# A minibinder against a TlpA family reductase

## The starting design and how it sits

Our target is a TlpA family protein disulfide reductase from Paenibacillus, possibly a single domain of it, and our binder is a 90-residue miniprotein. Every structure and binding effect we discuss is computed, not measured.

Target: MNKDGDTNINIKIGSDAPTFNLKDLDGRVFKNFPNDRYTLVNFWASWCKPCREEAAILNHYNQNYGDKLFVIAINSTNKDNLASVINFQKTYNVTYPILLDRLGEVSKLYKVTSLPTTYIVDDRGKIVEVLYGNLNSNELIDKIKKVTLSR

Starting design: HSKNFEPFKNYSIRFDLFTEEEKEAFLEIYEATKNEIFLRIAMLFYQDFLEAEGEKTFEEIIEEWKKHYGIKFTEKQVELLRKLIEKLVQ

The two are predicted to dock like this:
């Protein structure tokens, strides 16, 4: 299955971001990317220490740049615990939508192999940046600023 | 808009989307457990059960939740969820 290098098929910059149909922690369904702003698609888990540090940064952008940047966080629920995810939202006062990838299908479509992984999607639904691993806060902020400040 | 829904305060509650009967049933679960996390889980479980449209039994959905959401329900929690479904789903 995966011995033939199938796991090395990466989503390329400039390609269409895979669409999905996921519920958030309030049961709200999310299907489409907005066409008037960029979207951060963050893949994370509650047990992931670098993901905890990113939560504050994502929260900041969700609260202060919502006219330019939509933030969604796709939880690897199939490798997590829903009670822990809910507790994470409470503990870190998360304001952006947390979407529940209970079957791991969206993570598979996005070729996510490590956490955290963040895709930046433009207002045409194209992937314009991929942020892998545990970028420090400054690196993450710098890449987000590049997108939000570019003309 | 917080009428003693303090446990819901930090969740941007969408409680108003449920019928009065549904709201009452969820409040009974909270009063029985004083567990706001389980209350949130019960709401999501109820929605998942409705979406199954009778294709799956209560027990099948419980097992899927253990598998896919990593939840280890106590006996009391399973009974509360069963009563919730029996009350709200005909």
């Amino acid at each position: 299955m995966n011995k033939d290098g199938d796991t090395n098929i990466n989503i390329k910059i400039g390609s269409d971001a895979p669409t999905f149909n996921l519920k958030d922690l309030d049961g709200r369904v999310f299907k489409n990317f907005p066409n008037d702003r960029y979207t951060l698609v963050n893949f994370w888990a509650s047990w992931c220490k670098p993901c905890r540090e990113e939560a504050a940064i994502l929260n900041h952008y969700n609260q202060n740049y919502g006219d330019k940047l939509f933030v969604i966080a796709i939880n690897s629920t199939n490798k997590d615990n829903l009670a822990s995810v809910i507790n994470f939202q409470k503990t870190y006062n998360v304001t952006y939508p947390i979407l529940l990838d209970r079957l791991g299908e969206v993570s598979k479509l996005y070729k996510v192999t490590s956490l955290p992984t963040t895709y930046i999607v433009d207002d045409r639904g194209k992937i314009v940046e991929v942020l892998y691993g545990n970028l420090n806060s400054n690196e993450l902020i710098d890449k987000i600023k590049k997108v939000t400040l570019s003309r | 808009h917080s009428k003693n829904f303090e446990p819901f305060k930090n969740y941007s509650i969408r409680f108003d989307l449920f019928t009065e009967e549904e709201k009452e049933a969820f409040l009974e679960i909270y009063e029985a457990t004083k567990n706001e996390i389980f209350l949130r889980i019960a709401m999501l479980f109820y929605q998942d059960f409705l979406e199954a449209e009778g294709e799956k039994t209560f027990e099948e959905i419980i097992e899927e939740w253990k598998k896919h959401y990593g939840i280890k329900f106590t006996e009391k929690q399973v009974e509360l969820l069963r009563k919730l479904i029996e009350k709200l789903v005909q």

The binder's third helix lays Ile37, Ile41 and Leu44 across a nonpolar patch formed by the target's Leu25, Ala83 and Ile86. Along that helix, Glu36, Arg40 and Glu51 form salt bridges with target Lys90, Asp26 and Lys23, respectively. The fourth helix and the loop after it gather around target Leu82 and reach Arg102.

Each variant is compared with the current lead, initially this design. Swaps are always in the binder.

## The central helix and the Leu82 region

We begin with methionine in place of Arg40, which pairs with target Asp26, rests against Ile86, and hydrogen-bonds to Gln89 and the Leu25 backbone. Predicted affinity is lower. No reliable bound arrangement emerges, perhaps because methionine offers Asp26 no positive charge.

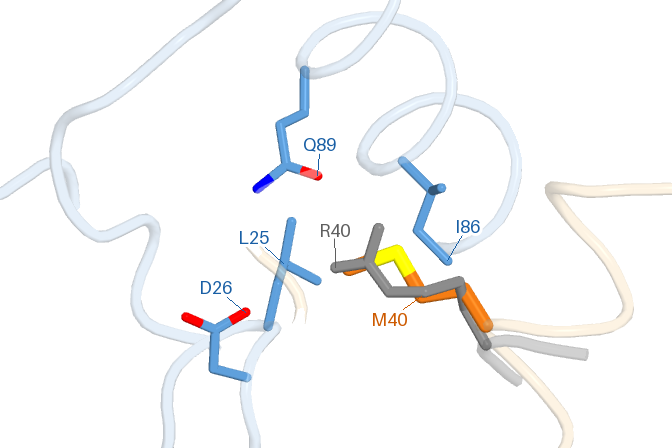
Methionine in place of Arg40 near target Leu25, Asp26, Ile86 and Gln89, with the old side chain gray, the new one orange and target residues blue. Dashes in these pictures mark polar contacts in a single prediction; the text goes by what most predictions agree on, which may be fewer bonds.

Next comes histidine in place of Tyr69, which lies against target Thr77, Leu82, Leu100 and Arg102 and shares a backbone hydrogen bond with Leu82. This variant is predicted to bind worse. The backbone bond survives, and binder Asp16 gains a salt bridge to target Arg28, but histidine loses the packing against both leucines, apparently with too little in return.

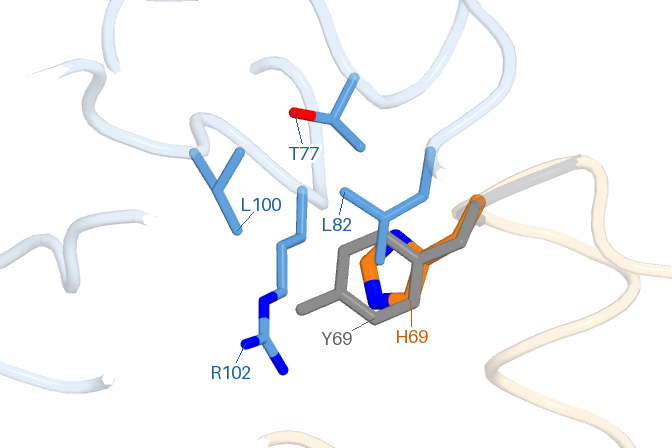
Histidine in place of Tyr69, with target Thr77, Leu82, Leu100 and Arg102.

Now we pair asparagine in place of His1, which has no lasting target contact, with tyrosine in place of Trp65, which leans on target Leu82. Predicted affinity is higher, and this becomes the current lead. Asn1 stays clear and Tyr65 only grazes Leu82, while binder Asp48 gains a salt bridge to target Lys23 and Ile71 reaches Ala83. The binder may settle more snugly, but we cannot credit either swap alone.

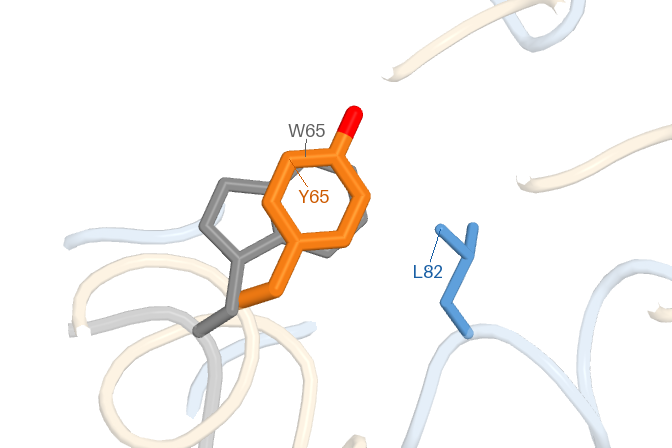
Tyrosine in place of Trp65, beside target Leu82.

Consider glycine in place of Ile71, a loop residue covering target Leu82 and Ala83. The variant is predicted to bind worse. Glycine makes no stable contact, and binder Ile41 and His68 lose touch with Ile86 and Arg102, respectively, although Asp48 now pairs with Arg102. The isoleucine probably helps seat this end of the binder.

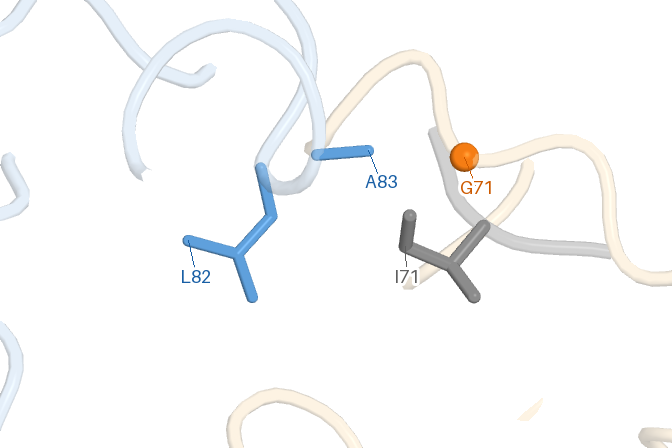
Glycine in place of Ile71, with target Leu82 and Ala83.

Here we combine glutamate in place of Ile13, which brushes target Asp26, with phenylalanine in place of Arg40, the partner of Asp26 and neighbor of Ile86. Predicted affinity is much lower. Phe40 meets Leu25 and Ile86 but cannot form the salt bridge. Glu13 pairs with Arg28 and makes a backbone hydrogen bond to Asp26, yet brings negative charge close to that aspartate. Either swap, or both, could be responsible.

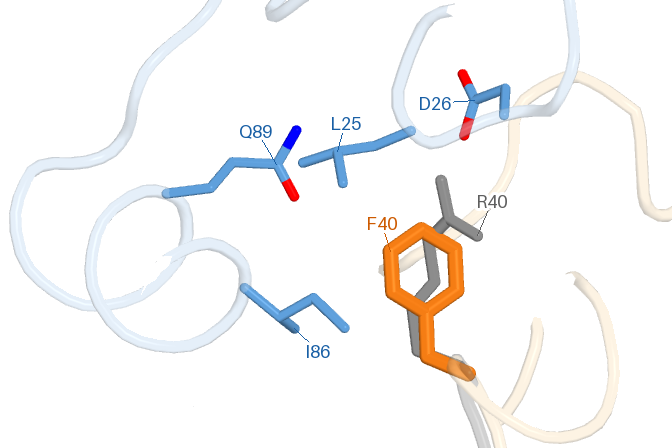
Phenylalanine in place of Arg40, with target Leu25, Asp26, Ile86 and Gln89.

Further along the third helix, we try tryptophan in place of Glu51, the salt-bridge partner of target Lys23. This one is predicted to bind far worse. Its placement on the target is uncertain; losing the charge and adding a bulky ring are both plausible causes.

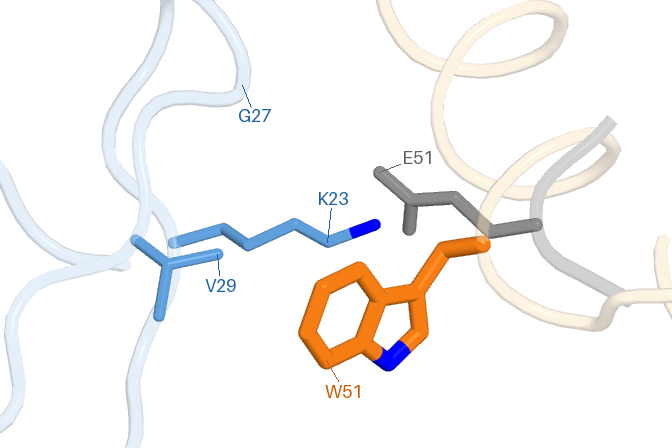
Tryptophan in place of Glu51, near target Lys23, Gly27 and Val29.

What about serine in place of Ile37, which nestles against target Ala83, Ile86 and Asn87? Predicted affinity is much lower, and no dependable complex is found. A small polar side chain probably leaves this largely nonpolar surface poorly covered.

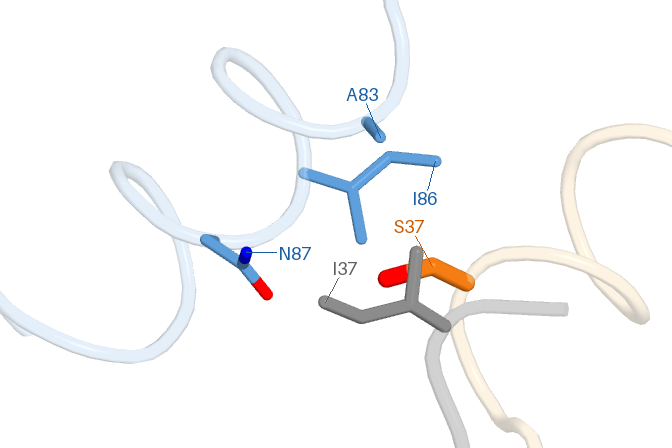
Serine in place of Ile37, with target Ala83, Ile86 and Asn87.

## Around target Asp26

We turn to tyrosine in place of Leu17, a loop residue that skims target Asp26 and Arg28. Predicted affinity is essentially unchanged, so we keep the current lead. Tyrosine finds no lasting contact, suggesting that this position contributes little.

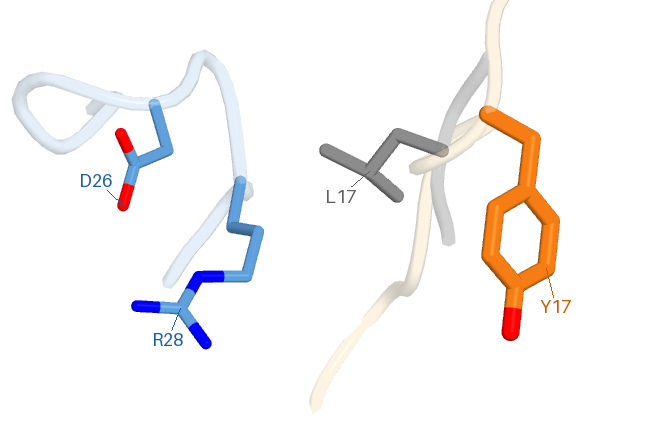
Tyrosine in place of Leu17, near target Asp26 and Arg28.

Then comes histidine in place of Gln47, which lightly touches target Asp26 and Gly27. The variant is predicted to bind about as well, and we leave it aside. Histidine just reaches Gly27, and binder Arg14 loses its packing against Asp26. These peripheral contacts seem to matter little.

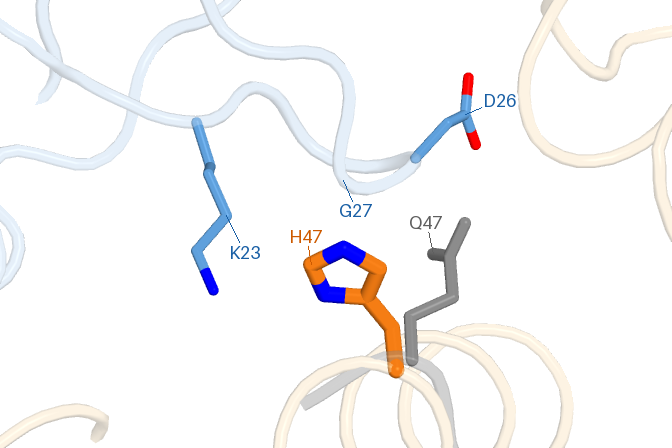
Histidine in place of Gln47, with target Lys23, Asp26 and Gly27.

Take histidine in place of Arg14, which lies against target Asp26 and Arg28, close to the latter's like charge. Again predicted affinity is about the same, and the current lead stays. Histidine makes only glancing contact, while binder Leu17 meets Arg28 and Gly70 makes a backbone hydrogen bond to Asn81. Relief from repulsion may offset the lost packing.

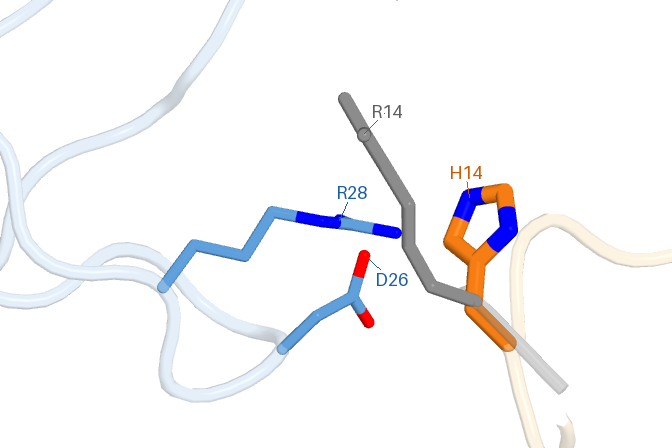
Histidine in place of Arg14, beside target Asp26 and Arg28.

Now we put lysine in place of Arg40, which bridges to target Asp26 and contacts Ile86. This variant is predicted to bind better and becomes the current lead. Lysine keeps both interactions and also lies against Leu25. Its slimmer chain may fit between the nonpolar residues while still delivering a positive charge.

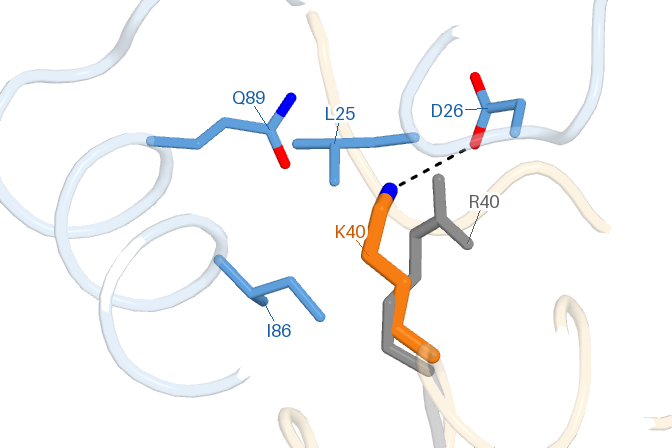
Lysine in place of Arg40, with target Leu25, Asp26, Ile86 and Gln89.

## The rim and the nonpolar patch

Next is glycine in place of Glu36, which pairs with target Lys90. Predicted affinity is lower. Glycine has no stable target contact, so the missing salt bridge is a likely cause, though glycine can also loosen a helix.

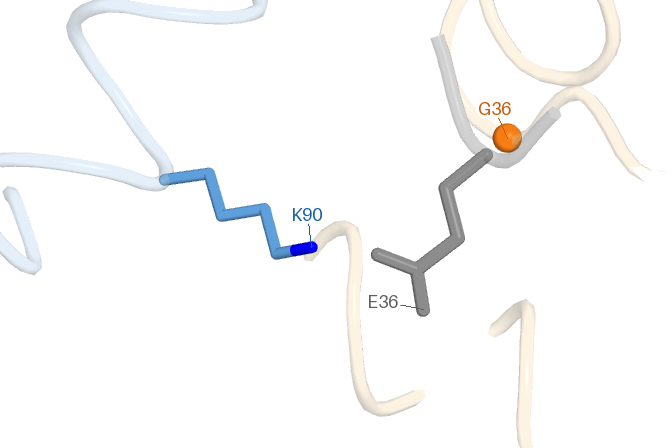
Glycine in place of Glu36, near target Lys90.

On the fourth helix, we try asparagine in place of Glu64, which only brushes target Arg102. The variant is predicted to bind worse. Asparagine loses even that touch. So faint a contact explains little, although negative charge near Arg102 may help from a distance.

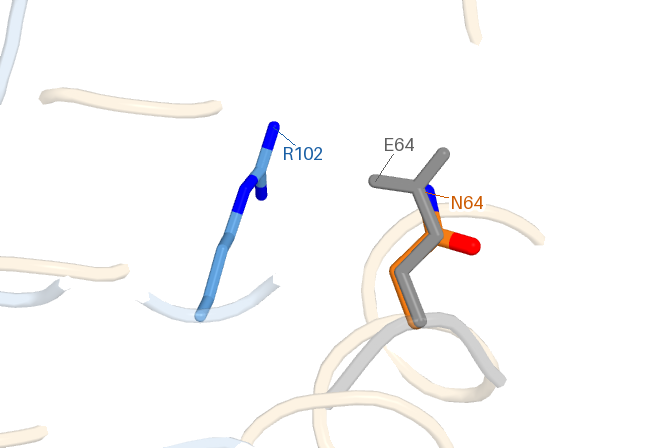
Asparagine in place of Glu64, near target Arg102.

We now combine isoleucine in place of Tyr11, which grazes target Val94, with arginine in place of Lys40, which contacts Leu25, Asp26 and Ile86. Predicted affinity is lower. Ile11 is out of contact. Arg40 keeps the salt bridge and hydrogen-bonds to Gln89 but gives up Leu25, and binder Gln47 loses a hydrogen bond to the Asp26 backbone. This fits the earlier preference for lysine, though the swaps are not separated here.

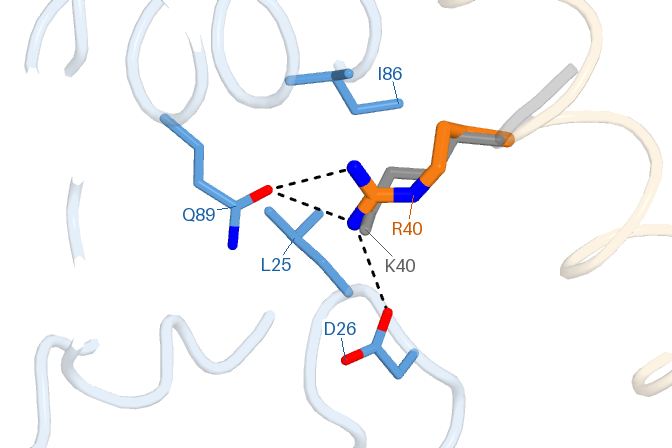
Arginine in place of Lys40, with target Leu25, Asp26, Ile86 and Gln89.

Consider glutamate in place of Ile41, which sits against target Leu82, Ala83 and Ile86. It is predicted to bind far worse, with no trustworthy docking arrangement. Burying a charge against this nonpolar patch is probably costly.

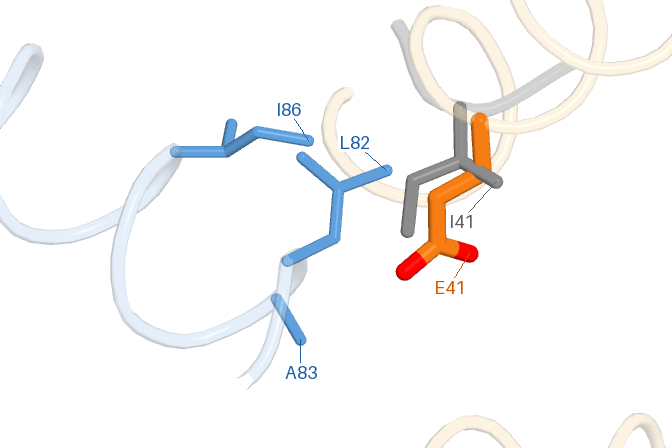
Glutamate in place of Ile41, with target Leu82, Ala83 and Ile86.

## Beside target Arg102 and Ile86

Next we have aspartate in place of Tyr69, whose ring lies among target Thr77, Leu82, Leu100 and Arg102. Predicted affinity is higher, giving us a new current lead. Aspartate gives up Leu100 but retains Thr77, Leu82 and the backbone bond, and forms a salt bridge with Arg102. Binder Asp48 also pairs with that arginine, Tyr65 hydrogen-bonds to it, and Lys56 no longer brings a like charge near it. Elsewhere, Tyr11 meets Ile86. Satisfying Arg102 plausibly repays the loss of the ring, as a mostly neutral histidine could not.

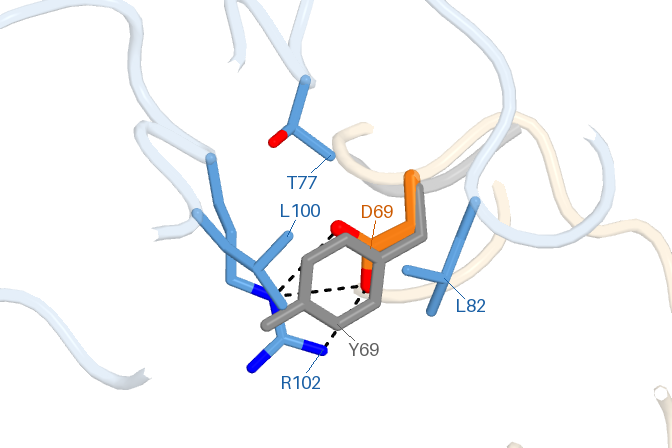
Aspartate in place of Tyr69, with target Thr77, Leu82, Leu100 and Arg102.

We then pair isoleucine in place of Tyr11, now against target Ile86 and Lys90, with valine in place of Ile37, which contacts Ala83, Ile86 and Asn87. Predicted affinity hardly moves, and the current lead stands. Ile11 keeps Lys90, and Val37 keeps Ala83 and Ile86. Unlike serine, valine seems to preserve the nonpolar cover that matters.

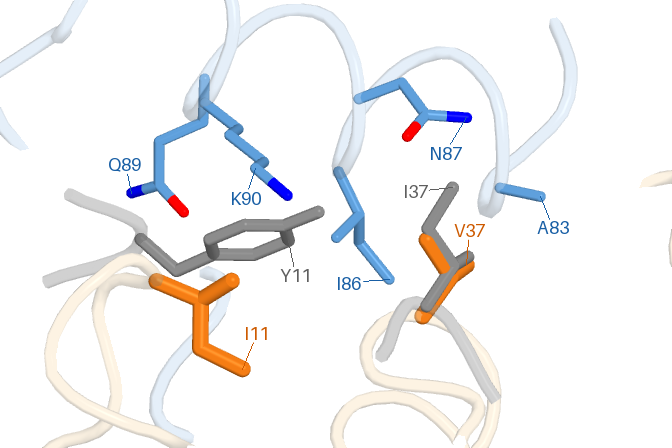
Valine in place of Ile37 and isoleucine in place of Tyr11, with target Ala83, Ile86, Asn87, Gln89 and Lys90.

## What this target wants

The best design overall carries Asn1, Lys40, Tyr65 and Asp69. It is predicted to bind far better than the starting design, and its interface is modelled with confidence.

Final design: NSKNFEPFKNYSIRFDLFTEEEKEAFLEIYEATKNEIFLKIAMLFYQDFLEAEGEKTFEEIIEEYKKHDGIKFTEKQVELLRKLIEKLVQ

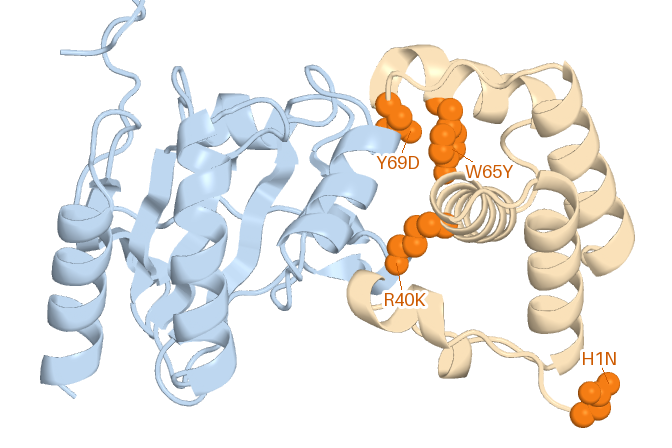
The final complex, with the target pale blue, the binder pale orange and side chains that differ from the start as orange spheres.

The predictions favor a nonpolar center ringed by complementary charges. Binder positions 37, 41 and 71 want hydrophobic side chains over target Leu82, Ala83 and Ile86. Position 40 wants a positive charge for Asp26, preferably lysine, which also reaches Leu25. Acidic residues are favored at 36 for Lys90, at 51 for Lys23, and at 69 and probably 64 for Arg102. Binder positions 14, 17 and 47 tolerate the swaps tried.

The same predictions argue against polar or charged side chains on the nonpolar patch, glycine at 36 or 71, histidine at 69, and trading the salt bridges at 40 or 51 for hydrophobic bulk.